Q: The target is a bacterial Ubiquitin Mut7-C domain-containing protein.

Target sequence: MKLKVKLVSIFAKYAKEDEDGLTRIEGPATVRGLAEYLGLPIKRVRIVTVNGRQGNLQTALSDGDEVYIFPPAIGGG

Starting minibinder: SARAVRTVRDLVDFAERLPPNPAITLATAIDLSEILMDLAHEHQRAIAGSGDEGGKRTLPESLRRLRKIRDDARAQ

Modelled complex:
């Protein structure tokens, strides 16, 4: 499946995008499976949205889904 | 950088498009706005000594919009 994945802040460096900005996965179709494929630090996943709806690591994904993944607030110091 | 400033603006646009609906809790809206405010502050500090005048104007606007999202959610 191909997903519109937006990785925020410290997660941006884990992006794996084709020339159209899409992420292709063939493994498990959950947010957790996507995060593991990207190598994201799972324990630092704070907020997930899928198609504008609040989700979590267990949220199922379908082809063409838009997924935002947010880390905790960074803090000033 | 102008790219980092544009990225923050796009994320604020996204956050504003998550209107009050049953799919997003008020607590999540507050948490999201605070995460994005921290990101905006980090970029604001990164450009403080630079000549990036566009970023110096845009990041305060982004912060104002994020504070509104947070404050509106807290008022509900």

A: Every structure and every effect described here comes from comparing computed predictions, not from measurement.

Q: What happens on swapping the binder's leucine 18 to glutamine, threonine 25 to histidine and aspartate 38 to leucine?

A: The mutant ranks far worse than the start. Originally, loop residues Leu18 and Thr25 meet target Gly52 and Gln54 respectively, while Asp38 in helix 2 hydrogen-bonds to the target backbone at Ile74 and Gly75. A leucine side chain cannot make those bonds, but the mutant has no reliable pose, and no single swap can be blamed.

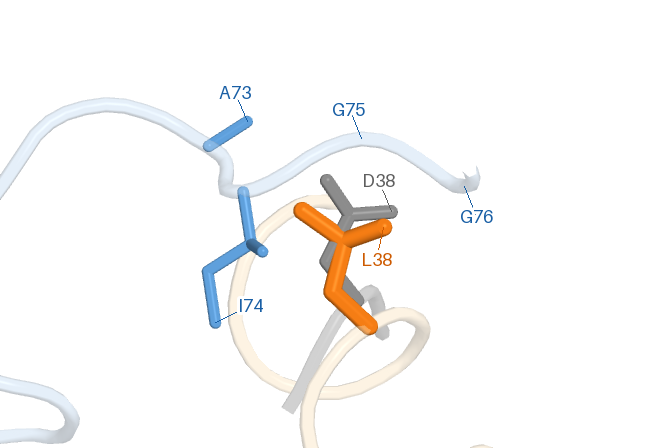
Aspartate 38 to leucine, overlaid on the earlier pose, with the old side chain gray, the new one orange, and target Ala73, Ile74, Gly75 and Gly76 blue. Here and below, any dashes link polar atoms that lie close in one sampled model; only those that persist from model to model count as bonds in the text.

Q: What about phenylalanine 14 to glutamine?

A: That is predicted to be severely damaging. From helix 1, the binder's Phe14 rests against Thr49, Tyr68 and Phe70 on the target's strands. With glutamine the binder cannot be placed with confidence, suggesting that a flexible, polar side chain is a poor substitute for a ring on this aromatic patch.

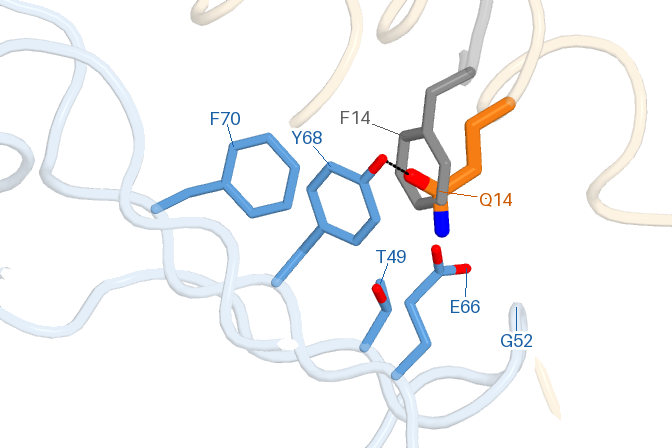
Phenylalanine 14 to glutamine, beside target Thr49, Tyr68 and Phe70.

Q: And phenylalanine 14 to histidine?

A: It is computed to be unfavorable. His14 hydrogen-bonds to target Thr49 and still touches Tyr68, but loses Phe70. Binder Leu18 gains contact with target Thr49, while binder Ala23 loses its backbone hydrogen bond to target Gln54, and binder Asp31 leaves target Ile47. The smaller, more polar ring probably covers the patch less well.

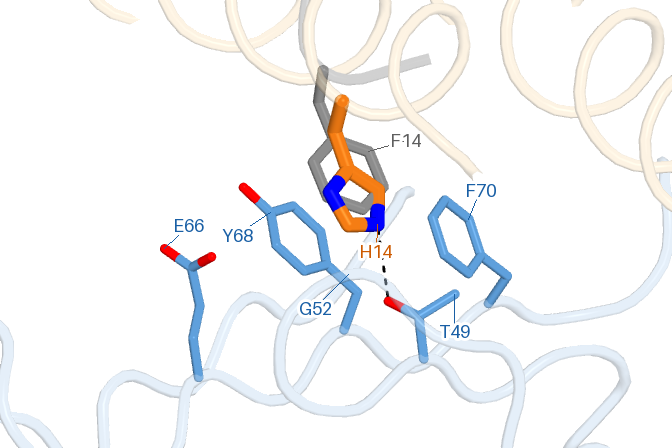
Phenylalanine 14 to histidine, with target Thr49, Tyr68 and Phe70.

Q: How do phenylalanine 14 to leucine, threonine 25 to arginine and leucine 39 to phenylalanine fare together?

A: They rank far worse, with no trustworthy pose. Leucine keeps binder position 14 hydrophobic but removes its ring, and bulkier residues replace Thr25, beside target Gln54, and Leu39, beside target Ser9. Any of these could contribute.

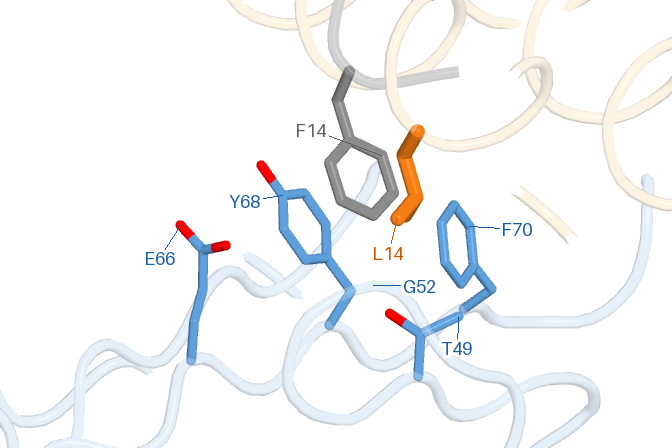
Phenylalanine 14 to leucine, near target Thr49, Tyr68 and Phe70.

Q: What of aspartate 31 to asparagine, isoleucine 35 to valine and aspartate 38 to leucine?

A: This helix 2 combination is predicted to be strongly deleterious. In the starting binder, Asp31 forms a salt bridge with target Arg46, and Ile35 nestles among target Ile47, Phe70, Pro72 and Ala73. The swaps remove that negative charge, trim the hydrophobic side chain and discard Asp38's hydrogen-bonding group. No dependable complex emerges, and their effects cannot be separated.

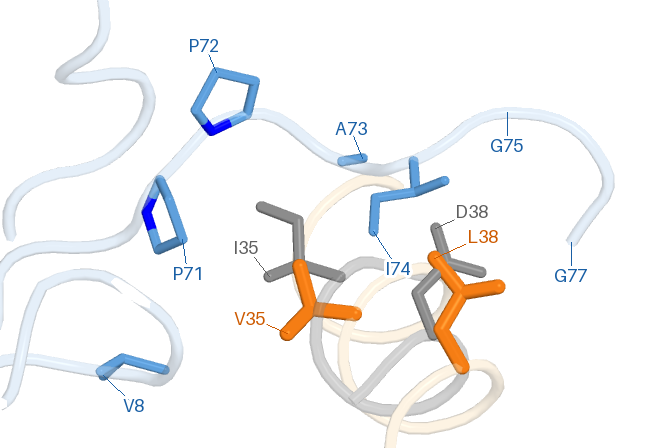
Isoleucine 35 to valine and aspartate 38 to leucine, along target Pro71 through Gly75.

Q: Suppose the swaps are valine 8 to alanine, phenylalanine 14 to tyrosine and alanine 40 to valine?

A: That mutant ranks far worse, and its placement is uncertain. Neither Val8 nor Ala40 of the binder has a steady target contact beforehand, while tyrosine adds a hydroxyl to an interface ring. This mutant alone cannot show which swap is responsible.

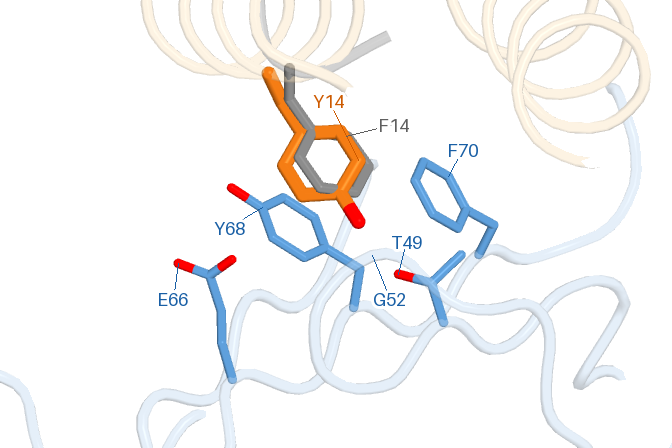
Phenylalanine 14 to tyrosine, overlaid on the earlier pose beside target Thr49, Tyr68 and Phe70.

Q: What does isoleucine 24 to tyrosine do?

A: It is predicted to be damaging. Ile24, in the binder's loop, lies against target Gln54, whereas tyrosine only grazes it. Neighboring Ala23 also loses its backbone hydrogen bond to Gln54, so the larger ring may disturb how the loop sits.

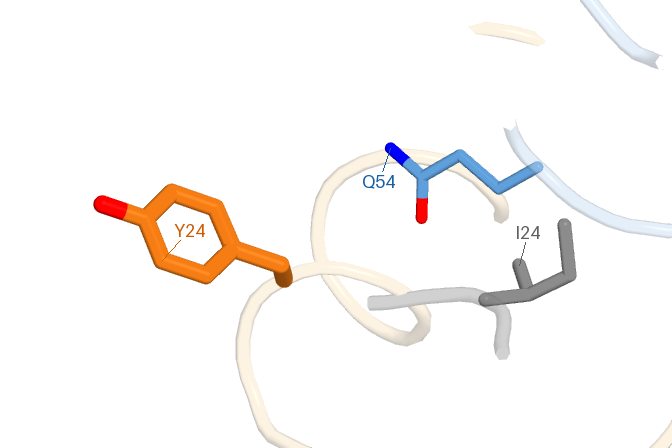
Isoleucine 24 to tyrosine near target Gln54, with the old binder overlaid on the new pose.

Q: And phenylalanine 14 to asparagine, with isoleucine 24 to glutamine and isoleucine 35 to valine?

A: The set is computed to be highly unfavorable and yields no credible pose. The binder's hydrophobic residues facing target Tyr68 and Gln54 turn polar, and the one facing Pro72 shrinks. Given the glutamine result at position 14, losing the ring might be enough, though it is not isolated here.

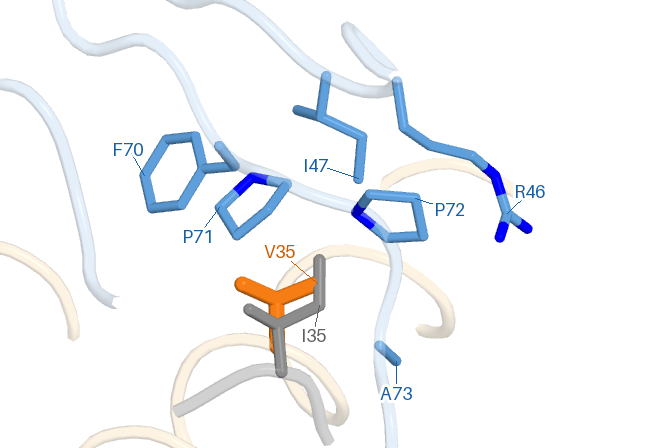
Isoleucine 35 to valine, among target Ile47, Phe70, Pro72 and Ala73.

Q: How about leucine 11 to tryptophan, leucine 32 to lysine and glutamate 34 to tyrosine?

A: These rank far worse, leaving the start as the incumbent. There, binder Leu11 contacts target Val8 and Tyr68, Leu32 contacts target Phe70, and Glu34 just brushes target Ala73. Tryptophan might crowd its site, and lysine might bury a charge, but without a settled pose both remain guesses.

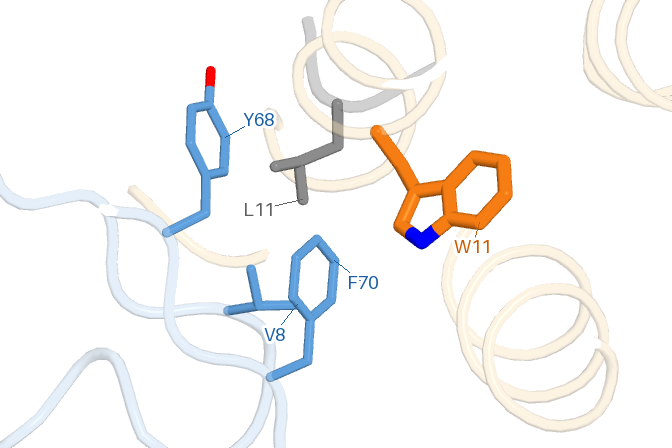
Leucine 11 to tryptophan, facing target Val8, Tyr68 and Phe70.

Q: What about phenylalanine 14 to tyrosine alone?

A: It is predicted to be strongly beneficial, and this mutant becomes the incumbent. Tyr14 keeps the ring against target Tyr68 and Phe70 and adds a hydrogen bond to Thr49. Binder Leu32 also gains contact with target Ile47. Tyrosine seems to combine phenylalanine's coverage with the polar contact that histidine offers. The earlier mutant containing it therefore presumably suffers from one or both companion swaps.

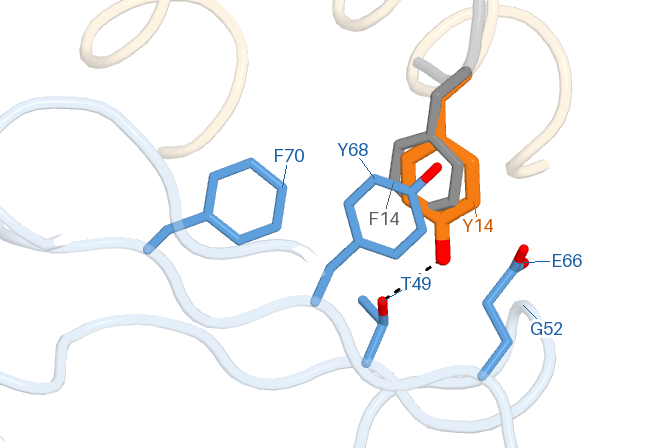
Phenylalanine 14 to tyrosine, with target Thr49, Tyr68 and Phe70.

Q: With Tyr14 carried forward, what does isoleucine 35 to tyrosine do?

A: The swap is computed to be very unfavorable. The incumbent's Ile35 fits against target Ile47 and Ala73, and the mutant has no convincing docked arrangement. A long, rigid ring is probably too bulky for that spot.

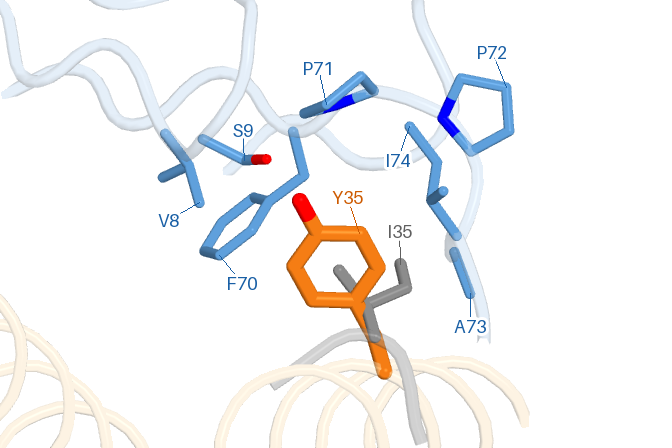
Isoleucine 35 to tyrosine, near target Phe70, Pro71, Pro72 and Ala73.

Q: What follows from threonine 28 to glycine, histidine 43 to valine and alanine 48 to arginine?

A: The mutant ranks better, so all three helix 2 swaps join Tyr14 in the incumbent. Binder Thr28 touches target Ile47 and hydrogen-bonds to Gln54, whereas glycine hardly reaches either. Binder Thr25 gains a hydrogen bond to target Gln54 and Ile35 reaches target Arg46, though Leu32 loses target Ile47. Binder positions 43 and 48 make no steady target contact before or after. Glycine may let its neighbors settle differently, but the credit belongs to the set.

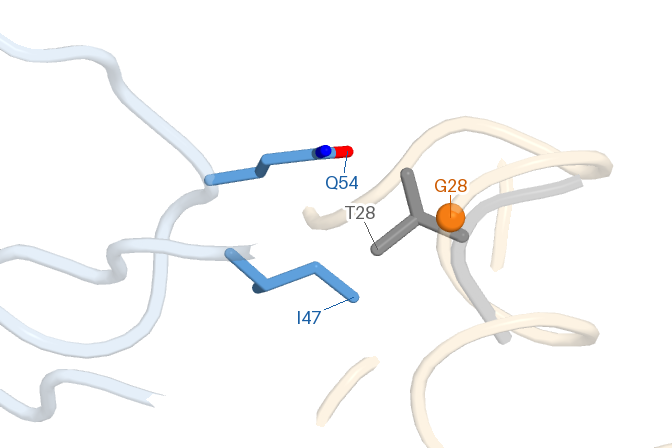
Threonine 28 to glycine, beside target Ile47 and Gln54.

Q: And glutamate 34 to lysine on that design?

A: It is predicted to be neutral, and the incumbent keeps Glu34. Either side chain only skims target Ala73, which may be why reversing the charge matters so little.

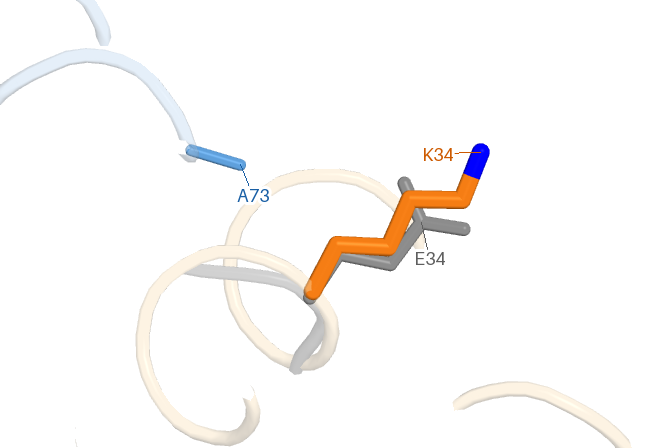
Glutamate 34 to lysine, near target Ala73.

Q: How do threonine 7 to glutamate, glycine 28 to threonine and isoleucine 35 to threonine fare?

A: Together they are predicted to be deleterious. Binder Glu7 gains a salt bridge to target Lys6, Thr28 again hydrogen-bonds to target Gln54, and Leu32 regains target Ile47. Thr35 hydrogen-bonds to the target backbone at Pro71 and keeps Phe70 and Ala73, but gives up Arg46, Ile47 and Pro72. Binder Asp31 also loses its salt bridge, and Asp38 its contact with target Ala73. The new polar contacts apparently do not repay these losses.

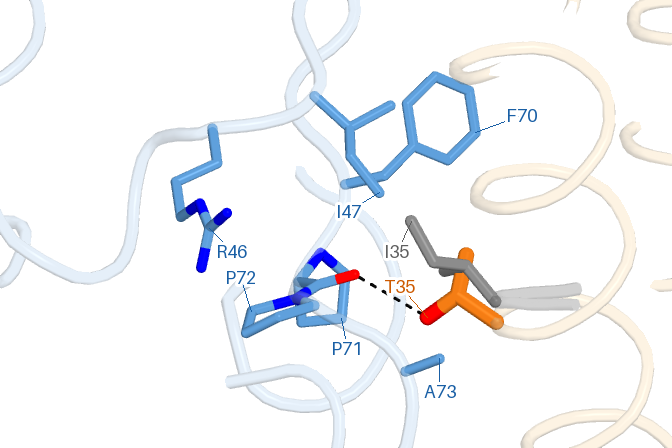
Isoleucine 35 to threonine, among target Arg46, Ile47, Phe70 and Pro71.

Q: What about the binder's valine 8 to alanine by itself?

A: It ranks far worse, with no reliable pose. This helix 1 valine has no steady target contact, so contacts do not explain the result. It may help hold the binder's own fold together. The swap could also account for the earlier mutant that combines it with Tyr14 and Val40.

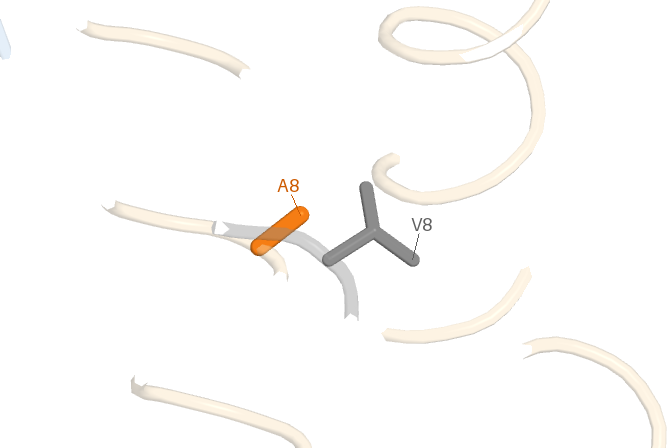
Valine 8 to alanine in the binder, with no target residue close enough to draw.

Q: And proline 20 to lysine, aspartate 31 to glutamate and isoleucine 35 to threonine?

A: That combination is computed to be unfavorable, so the incumbent stays. Binder position 20, in the loop, has no steady target contact either way. Glu31 keeps the salt bridge to target Arg46 and touches Ile47, and binder Ala23 gains target Arg53. Thr35 hydrogen-bonds to the target backbone at Pro71 and Ala73 but loses Arg46, Ile47, Phe70 and Pro72, while binder Asp38 loses target Ala73. Both Thr35 mutants suggest that hydrophobic packing matters more here than hydrogen bonds, although neither isolates the swap.

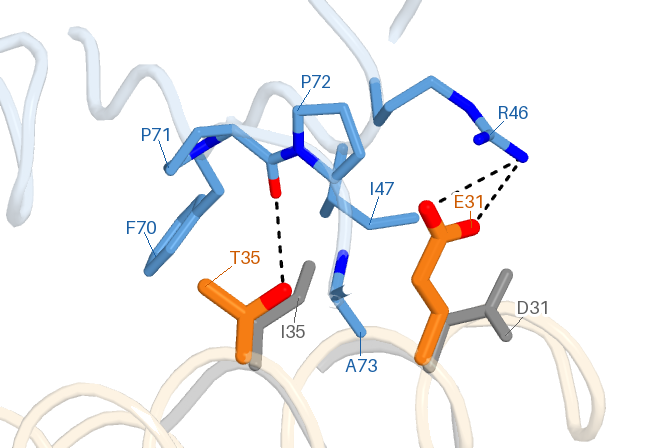
Isoleucine 35 to threonine and aspartate 31 to glutamate, with target Arg46, Ile47, Pro71 and Ala73.

Q: Which design is best overall?

A: The one carrying phenylalanine 14 to tyrosine, threonine 28 to glycine, histidine 43 to valine and alanine 48 to arginine. It ranks far better than the start, and its interface is predicted with confidence.

Its sequence: SARAVRTVRDLVDYAERLPPNPAITLAGAIDLSEILMDLAHEVQRAIRGSGDEGGKRTLPESLRRLRKIRDDARAQ

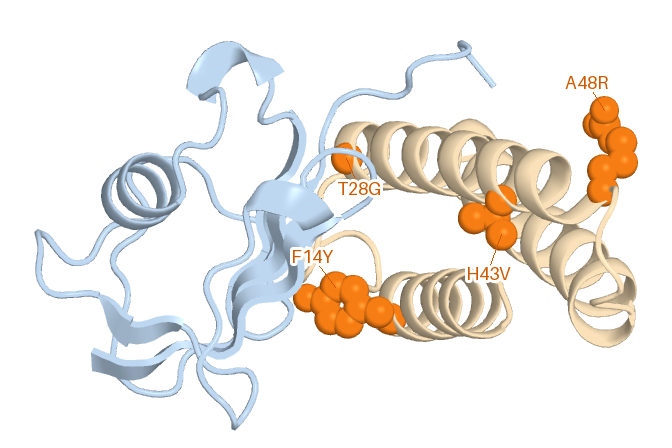
The whole final complex, with the target pale blue, the binder pale orange and the side chains that differ from the start as orange spheres.

Q: What does this target want from a binder?

A: The predictions favor a large aromatic ring at binder position 14, preferably tyrosine, lying against target Tyr68 and hydrogen-bonding to Thr49. At position 35 they favor isoleucine, which spans target Ile47, Phe70, Pro72 and Ala73. Binder Leu11, Leu32 and Leu36 complete the hydrophobic face over target Val8, Tyr68 and Phe70.

Around that face, the best design keeps Asp31 paired with target Arg46, Asp38 bonded to the target backbone at Ile74 and Gly75, and its loop from Ala23 to Thr25 against target Gln54. Neither aspartate is tested alone, and Gly28, Val43 and Arg48 are favored only as a group.

The predictions argue against smaller polar residues at binder position 14, tyrosine at 24 or 35, and probably threonine at 35. They also favor keeping the binder's Val8, even though it makes no steady contact with the target.